Antibody Fv design against the translation initiation factor eIF-2B subunit gamma-like protein

Target (amniote eIF-2B subunit gamma-like, possibly a single domain): MKEGLCFRVSTLGLYIEANKQVSKLLPDLCPEEPLVHSSAQIVSKHLVGVDCLIGPDTQVGEKSSIKHSVIGSSCVVKDRVTLTNCLLMNSVTVEEGSNIQGSVICNNAVIENGADIKDCLVGNGQRIEAKAKRVNEVIVGNDQLMEI

Starting Fv: VH: QVQLQQSDAELVKPGASVKISCKASGYDFTDFTIHWVKQKPEQGLEWIGYIWPSDDDTKYNEKFKGKATLTADKSSSTAYMQLNSLTSEDSAVYFCKMGPYYYWGQGTTLTVSS VL: DIVMTQSQKFMSTSLGNRVSVTCKASQNIYNHLAWFQQKPGQSPKTLIYSATRRFSGVPDRFTGSGSGTDFTLTINNVQSEDLAEYFCQQDLGKPHTFGGGTKLEIK

This is the structural model for those sequences.
Amino acid sequence: MKEGLCFRVSTLGLYIEANKQVSKLLPDLCPEEPLVHSSAQIVSKHLVGVDCLIGPDTQVGEKSSIKHSVIGSSCVVKDRVTLTNCLLMNSVTVEEGSNIQGSVICNNAVIENGADIKDCLVGNGQRIEAKAKRVNEVIVGNDQLMEI
Amino acid sequence: QVQLQQSDAELVKPGASVKISCKASGYDFTDFTIHWVKQKPEQGLEWIGYIWPSDDDTKYNEKFKGKATLTADKSSSTAYMQLNSLTSEDSAVYFCKMGPYYYWGQGTTLTVSS
Amino acid sequence: DIVMTQSQKFMSTSLGNRVSVTCKASQNIYNHLAWFQQKPGQSPKTLIYSATRRFSGVPDRFTGSGSGTDFTLTINNVQSEDLAEYFCQQDLGKPHTFGGGTKLEIK
């Protein structure tokens, strides 16, 4: 089993929780470090809840709601996106109107318009088509399987 | 099959207003934004703005604020763009588009002539 | 505004050849680029989205590459029906902006 590319669904919640602990501990350990990186472009900071970490160069569009989530660098979260209890790694795109809950979205993945994703692992570079509804899945490509 | 059917070509006088329609079919109209684009041969393509049909929320290119007004009618699955105070510079082909890049309407030619 | 530049306004090629259309953004747009095809007298049609992903129904001879500021649409094995104008669009920043277009002629 390759770490970081393959998770059993039952352990996904623990992985997300571990990553969120960084945001809860960071104010105590590094009080001068912002939870939202200074180079992140967010229309309004109240769109991001207190239990979030937002990496450098990440953009969050209008009317989006981010709660209990960690977002890496260079991500684009478009308008009217809801993220709850998620880990977005780097260079992730979430198109307008998508709703993502309890999921890990790996590097370079694209979540297209209005997708509804719950309790999923979306592998590197994967595309979730518009309006798709995915629940409790591990979504990987053939290339990622061959890395084993 | 997704289709965006726009209203017929218009010939109008300067100073008038026109309302171009875009009727959507083949998908749930409220699930995607409707964008509007102006095309002139020598000036290329210009993004006018978009509307969320679900709640009529709009975003405009600053160049078109006051010129264009975007509306939507959920019951007929139709988006509209009204252009006001027309001048010869408004003569162009106007397209509606589903989302940021999915599907385009066939275009509506507007000619503003004295 | 993010300026999109297509430096070649016209390109000419023969059937079966490979051509590349370029598009440059004035600032980093990551992968937020689409390529459209507009045949004479028709509305645009989507070829590529997210810089590299083919839209539904697009032949695999059309490929997109690049990220950041430099993007390329490559047409392999050019067919007669590929006579069209090609343009890029960024949808990261508002207003959304388009390249000036590249007309492909088949000789």

The site consisted of target loops rich in charge. The heavy chain (HC) met Glu62, Lys63, Arg80, Glu96, Asn113 and Lys131, while the light chain (LC) covered Val76, Lys78, Asp79, Glu112 and Arg127. Binder residues are marked HC or LC and numbered sequentially along each chain; unmarked residues belong to the target.

All structures and effects on binding were computed, and none was measured. Each variant was built on and compared with the reference, the best design up to that point.

1. HC F32Y/D55Q with LC Y49F was computed to be strongly unfavorable. No reliable complex emerged, so only the former contacts offered clues. HC Asp55 had formed a salt bridge with Arg80, and LC Tyr49 had hydrogen-bonded to Glu112 and Arg127; the mutations removed the charge and hydroxyl involved. They also added a hydroxyl where HC Phe32 had rested against Asn113, Ala130 and Lys131.

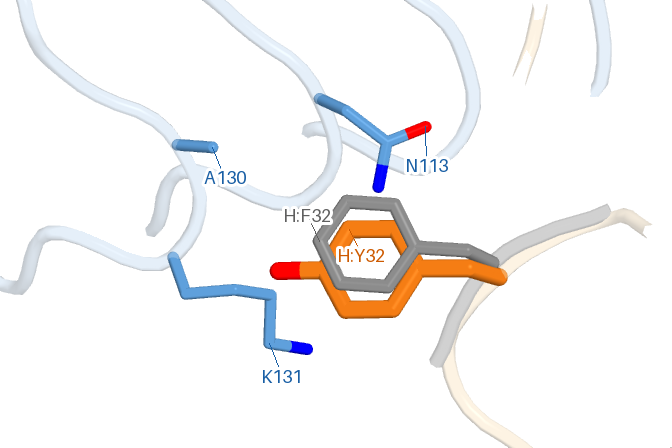
HC F32Y overlaid on the earlier pose, with the old side chain gray, the new one orange, and target Asn113, Ala130 and Lys131 blue. Dashes in these pictures mark polar contacts in a single prediction; the description keeps to bonds found in a majority of the models.

2. HC D56G with LC N31R was predicted to strengthen binding and became the reference. LC Asn31 had only grazed Thr93 and Val110, whereas the longer arginine reached the Ser91 backbone with a hydrogen bond. HC position 56 had no stable target contact before or after, although an indirect contribution from glycine remained possible.

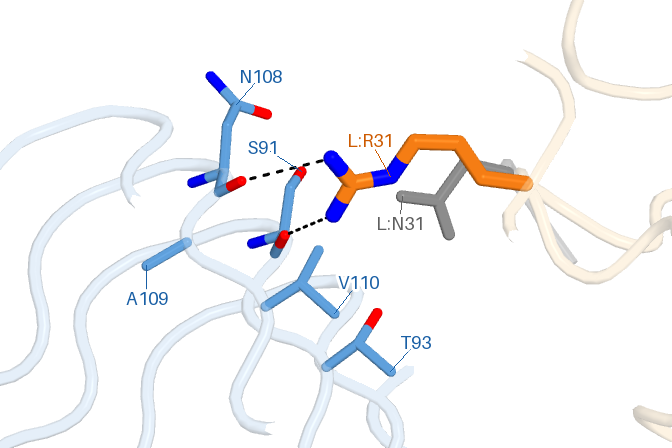
LC N31R with target Ser91, Thr93, Asn108 and Val110.

3. With HC S54T and LC G93K, predicted affinity rose, and both mutations were kept. The lysine gave a previously unengaged position a hydrogen bond to Gln41. This seemed the likelier source of the gain, since HC Thr54, like the serine, only brushed Arg80.

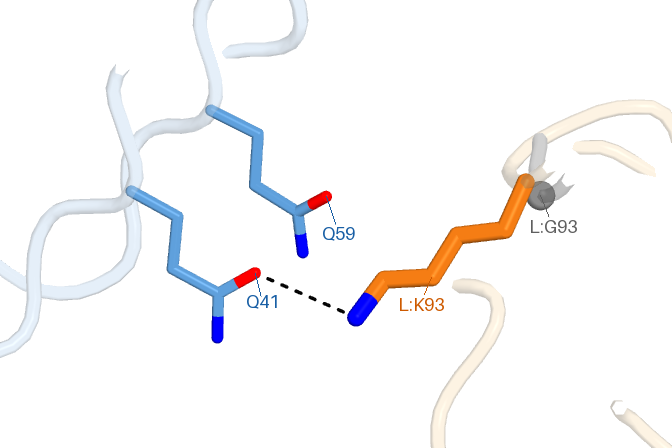
LC G93K with target Gln41 and Gln59.

4. LC Y49S/L92P underperformed by a wide margin in silico. The short serine lost the tyrosine's contacts with Glu112 and Arg127, and proline gave up the leucine's packing against Val76. The neighboring LC Asp91 also lost its backbone hydrogen bond to Lys78, perhaps because proline reshaped the loop. A new hydrogen bond from HC Thr33 to Glu96 did not compensate.

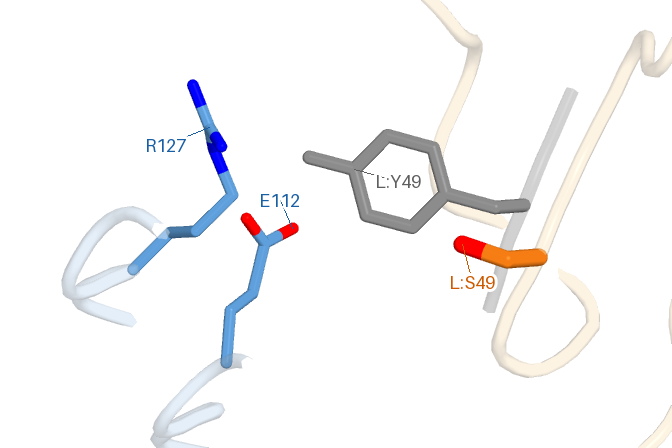
LC Y49S with target Glu112 and Arg127.

5. HC T33F/D55L with LC L92M was expected to reduce affinity sharply. The Fv could not be placed with confidence. Leucine could not replace the charge of HC Asp55 beside Arg80, phenylalanine added bulk near Glu96, and methionine altered the side chain covering Val76. Any of these could have contributed.

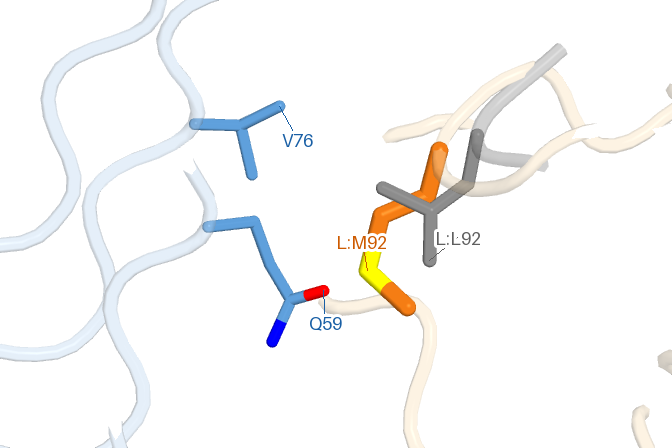
LC L92M with target Gln59 and Val76.

6. HC Y102T with LC Y49K was predicted to weaken binding. The lysine exchanged the tyrosine's hydrogen bonds and packing for a salt bridge to Glu112. HC Thr102, however, lost the packing and hydrogen bond at Asn113, and LC Tyr30 came away from Ser74. These losses may have outweighed the new charge pair.

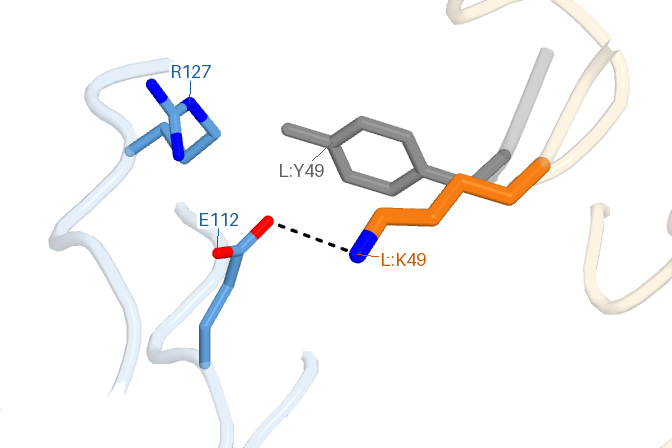
LC Y49K with target Glu112 and Arg127.

7. With HC D31N/Y102W and LC Y30H, predicted affinity fell steeply. HC Asn31 still lay against Lys131 but could not form the salt bridge. LC His30 hydrogen-bonded to Gln59, giving up the tyrosine's packing and its bond to the Asp57 backbone. HC Trp102 retained the Asn113 contacts and HC Thr33 gained a bond to Glu96, so the losses at HC 31 and LC 30 were the more apparent explanation.

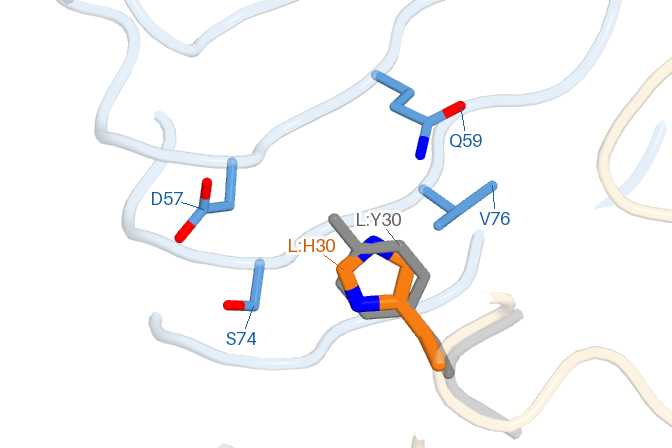
LC Y30H with target Asp57, Gln59, Ser74 and Val76.

8. HC D55E/Y102A was computed to be highly unfavorable, and its binding mode was unresolved. Alanine removed the ring and hydroxyl that had engaged Asn113. Glutamate preserved the charge that had paired with Arg80, but whether its extra length was tolerated could not be judged separately.

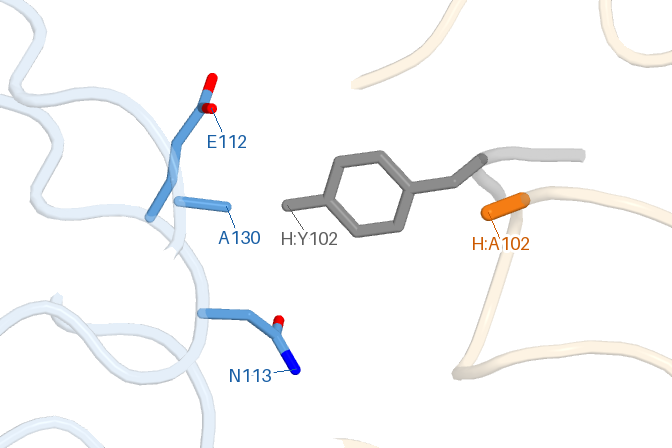
HC Y102A with target Glu112, Asn113 and Ala130.

9. HC Y50E with LC Y49R/R53L outperformed the reference in silico and replaced it. LC Arg49 formed a salt bridge with Glu112, and LC Lys94 gained one with Glu96. LC Leu53 leaned on Arg127 but lost the arginine's bond to the Gly125 backbone. HC Glu50 traded a hydrogen bond to Asp79 for like-charge proximity to Asp79 and Glu96, and LC Arg49 sat near the positive Arg127. The new salt bridges may have offset these costs, though the contacts explained the result only partly.

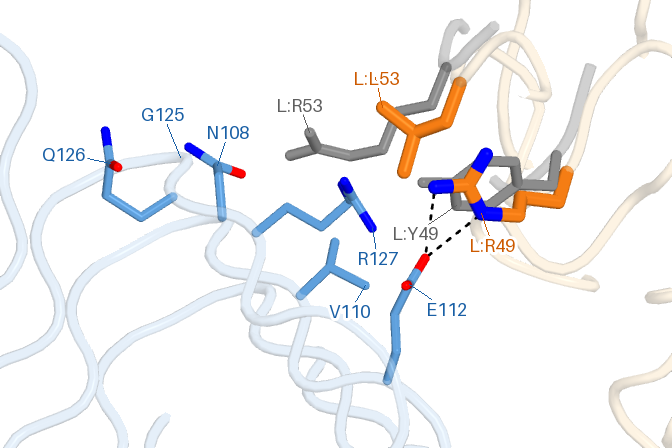
LC Y49R/R53L with target Val110, Glu112, Gly125 and Arg127.

10. HC F32V with LC R31K/R49L was predicted to weaken binding greatly. No dependable pose was found. Valine offered less surface than the ring that had covered Asn113, Ala130 and Lys131, and leucine could not pair with Glu112. Lysine may also have failed to reproduce the bonds LC Arg31 had made to the Ser91 and Asn108 backbones.

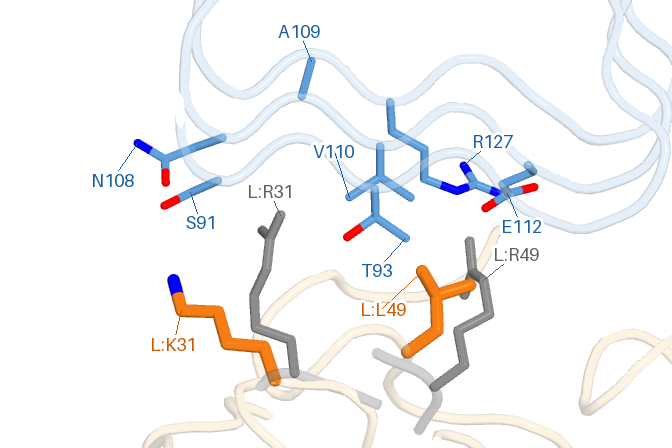
LC R31K/R49L with target Ser91, Asn108, Glu112 and Arg127.

11. HC D55S/Y102G with LC L92Y underperformed severely in silico, leaving the bound arrangement uncertain. The mutations removed the charge facing Arg80 and the side chain at Asn113, and put a larger ring in place of the leucine at Val76. The damage was plausibly spread over these sites.

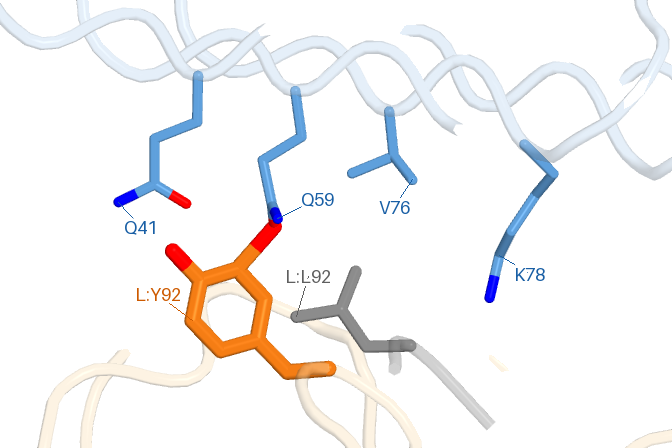
LC L92Y with target Gln41, Gln59, Val76 and Lys78.

12. HC T33S with LC R49Y was expected to reduce affinity. The restored tyrosine recovered its hydrogen bonds to Glu112 and Arg127, but the salt bridge disappeared, as did the bond from LC Arg31 to the Asn108 backbone. HC position 33 made only marginal contact with Glu96 either way, which suggested that arginine suited LC 49 better in this background.

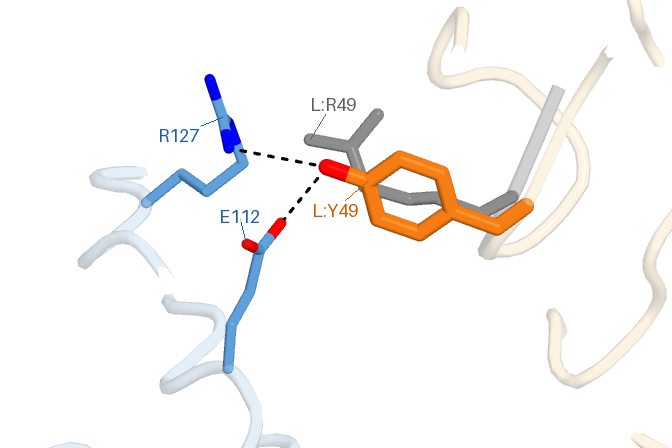
LC R49Y with target Glu112 and Arg127.

13. With HC K59N and LC R49W/K94Y, predicted affinity fell markedly, and no trustworthy complex was obtained. Each mutation removed a positive charge from a salt bridge: HC Lys59 with Glu62, LC Arg49 with Glu112, and LC Lys94 with Asp79 and Glu96. Leaving those acids unpaired was a likely cause.

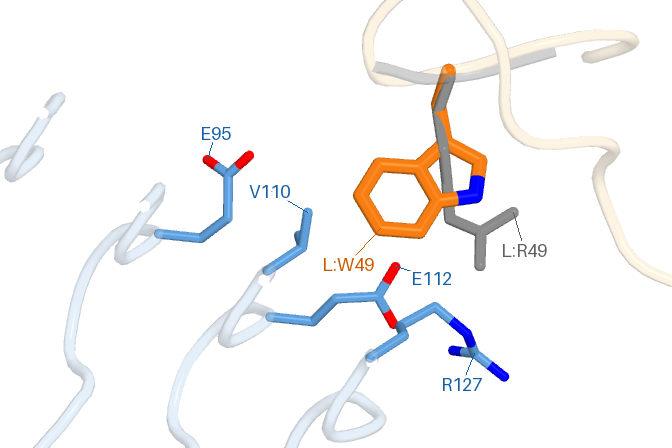
LC R49W overlaid on the earlier pose, with target Glu95, Val110, Glu112 and Arg127.

14. LC H32Q/L53R was computed to be favorable and became the reference. Glutamine kept the histidine's contacts with Val76 and Lys78 and replaced packing on Thr93 with a hydrogen bond. The returning LC Arg53 bonded to the Asn108 and Gly125 backbones, as a leucine side chain could not, while lying against Val110 and Arg127. Elsewhere, HC Tyr101 engaged Glu95, and the Asn113 side chain switched its hydrogen bond from HC Tyr102 to the HC Asp31 backbone.

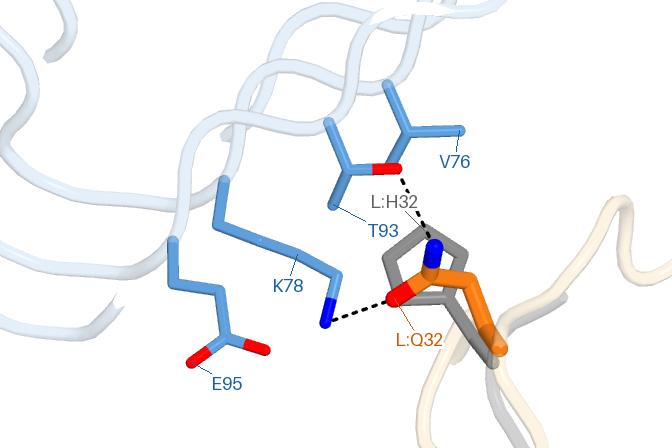
LC H32Q with target Val76, Lys78, Thr93 and Glu95.

15. HC Y102H with LC R53Y left predicted affinity essentially unchanged, and the reference was retained. LC Tyr53 preserved the packing and the Gly125 bond, though not the bond to Asn108. HC His102 only skimmed Asn113, whereas tyrosine had engaged Glu95, Asn113 and Ala130. The contacts did not explain why these losses cost so little.

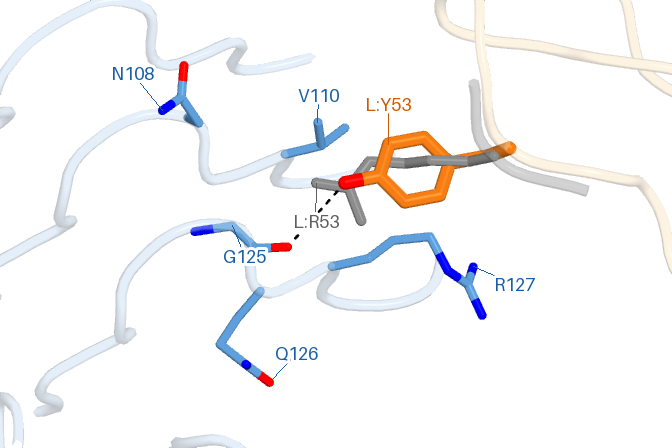
LC R53Y with target Asn108, Val110, Gly125 and Arg127.

The best design was variant 14, which far outperformed the starting Fv in silico and had a confidently modelled interface. It carried HC Y50E/S54T/D56G and LC N31R/H32Q/Y49R/G93K, with LC 53 back at its original arginine.

Final Fv: VH: QVQLQQSDAELVKPGASVKISCKASGYDFTDFTIHWVKQKPEQGLEWIGEIWPTDGDTKYNEKFKGKATLTADKSSSTAYMQLNSLTSEDSAVYFCKMGPYYYWGQGTTLTVSS VL: DIVMTQSQKFMSTSLGNRVSVTCKASQNIYRQLAWFQQKPGQSPKTLIRSATRRFSGVPDRFTGSGSGTDFTLTINNVQSEDLAEYFCQQDLKKPHTFGGGTKLEIK

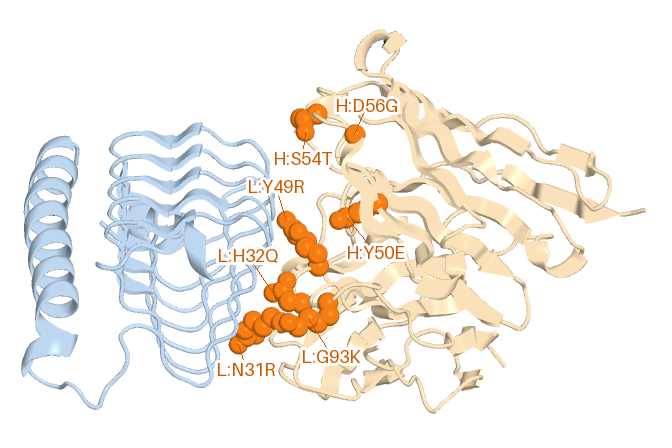
The final complex, with the target pale blue, the binder pale orange, and side chains that differ from the start as orange spheres.

Overall, the predictions favored a binder that matched the target's mixed charges locally. Aspartates at HC 31, HC 55, HC 57 and LC 91 faced Lys131, Arg80, Lys63 and Lys78, respectively, while HC Lys59, LC Arg49 and LC Lys94 faced Glu62, Glu112 and Asp79. Packing came from aromatic rings at HC 32, 52, 101 and 102 and LC 30, and from leucine at LC 92. Long hydrogen-bond donors accompanied the gains: arginine at LC 31 and 53, glutamine at LC 32 and lysine at LC 93.

The predictions argued against replacing HC Asp55, HC Phe32 or LC Leu92, neutralizing salt-bridge partners, placing small or hydrophobic residues at LC 49, or removing the ring at HC 102. Because every variant combined mutations, each of these preferences remained an inference.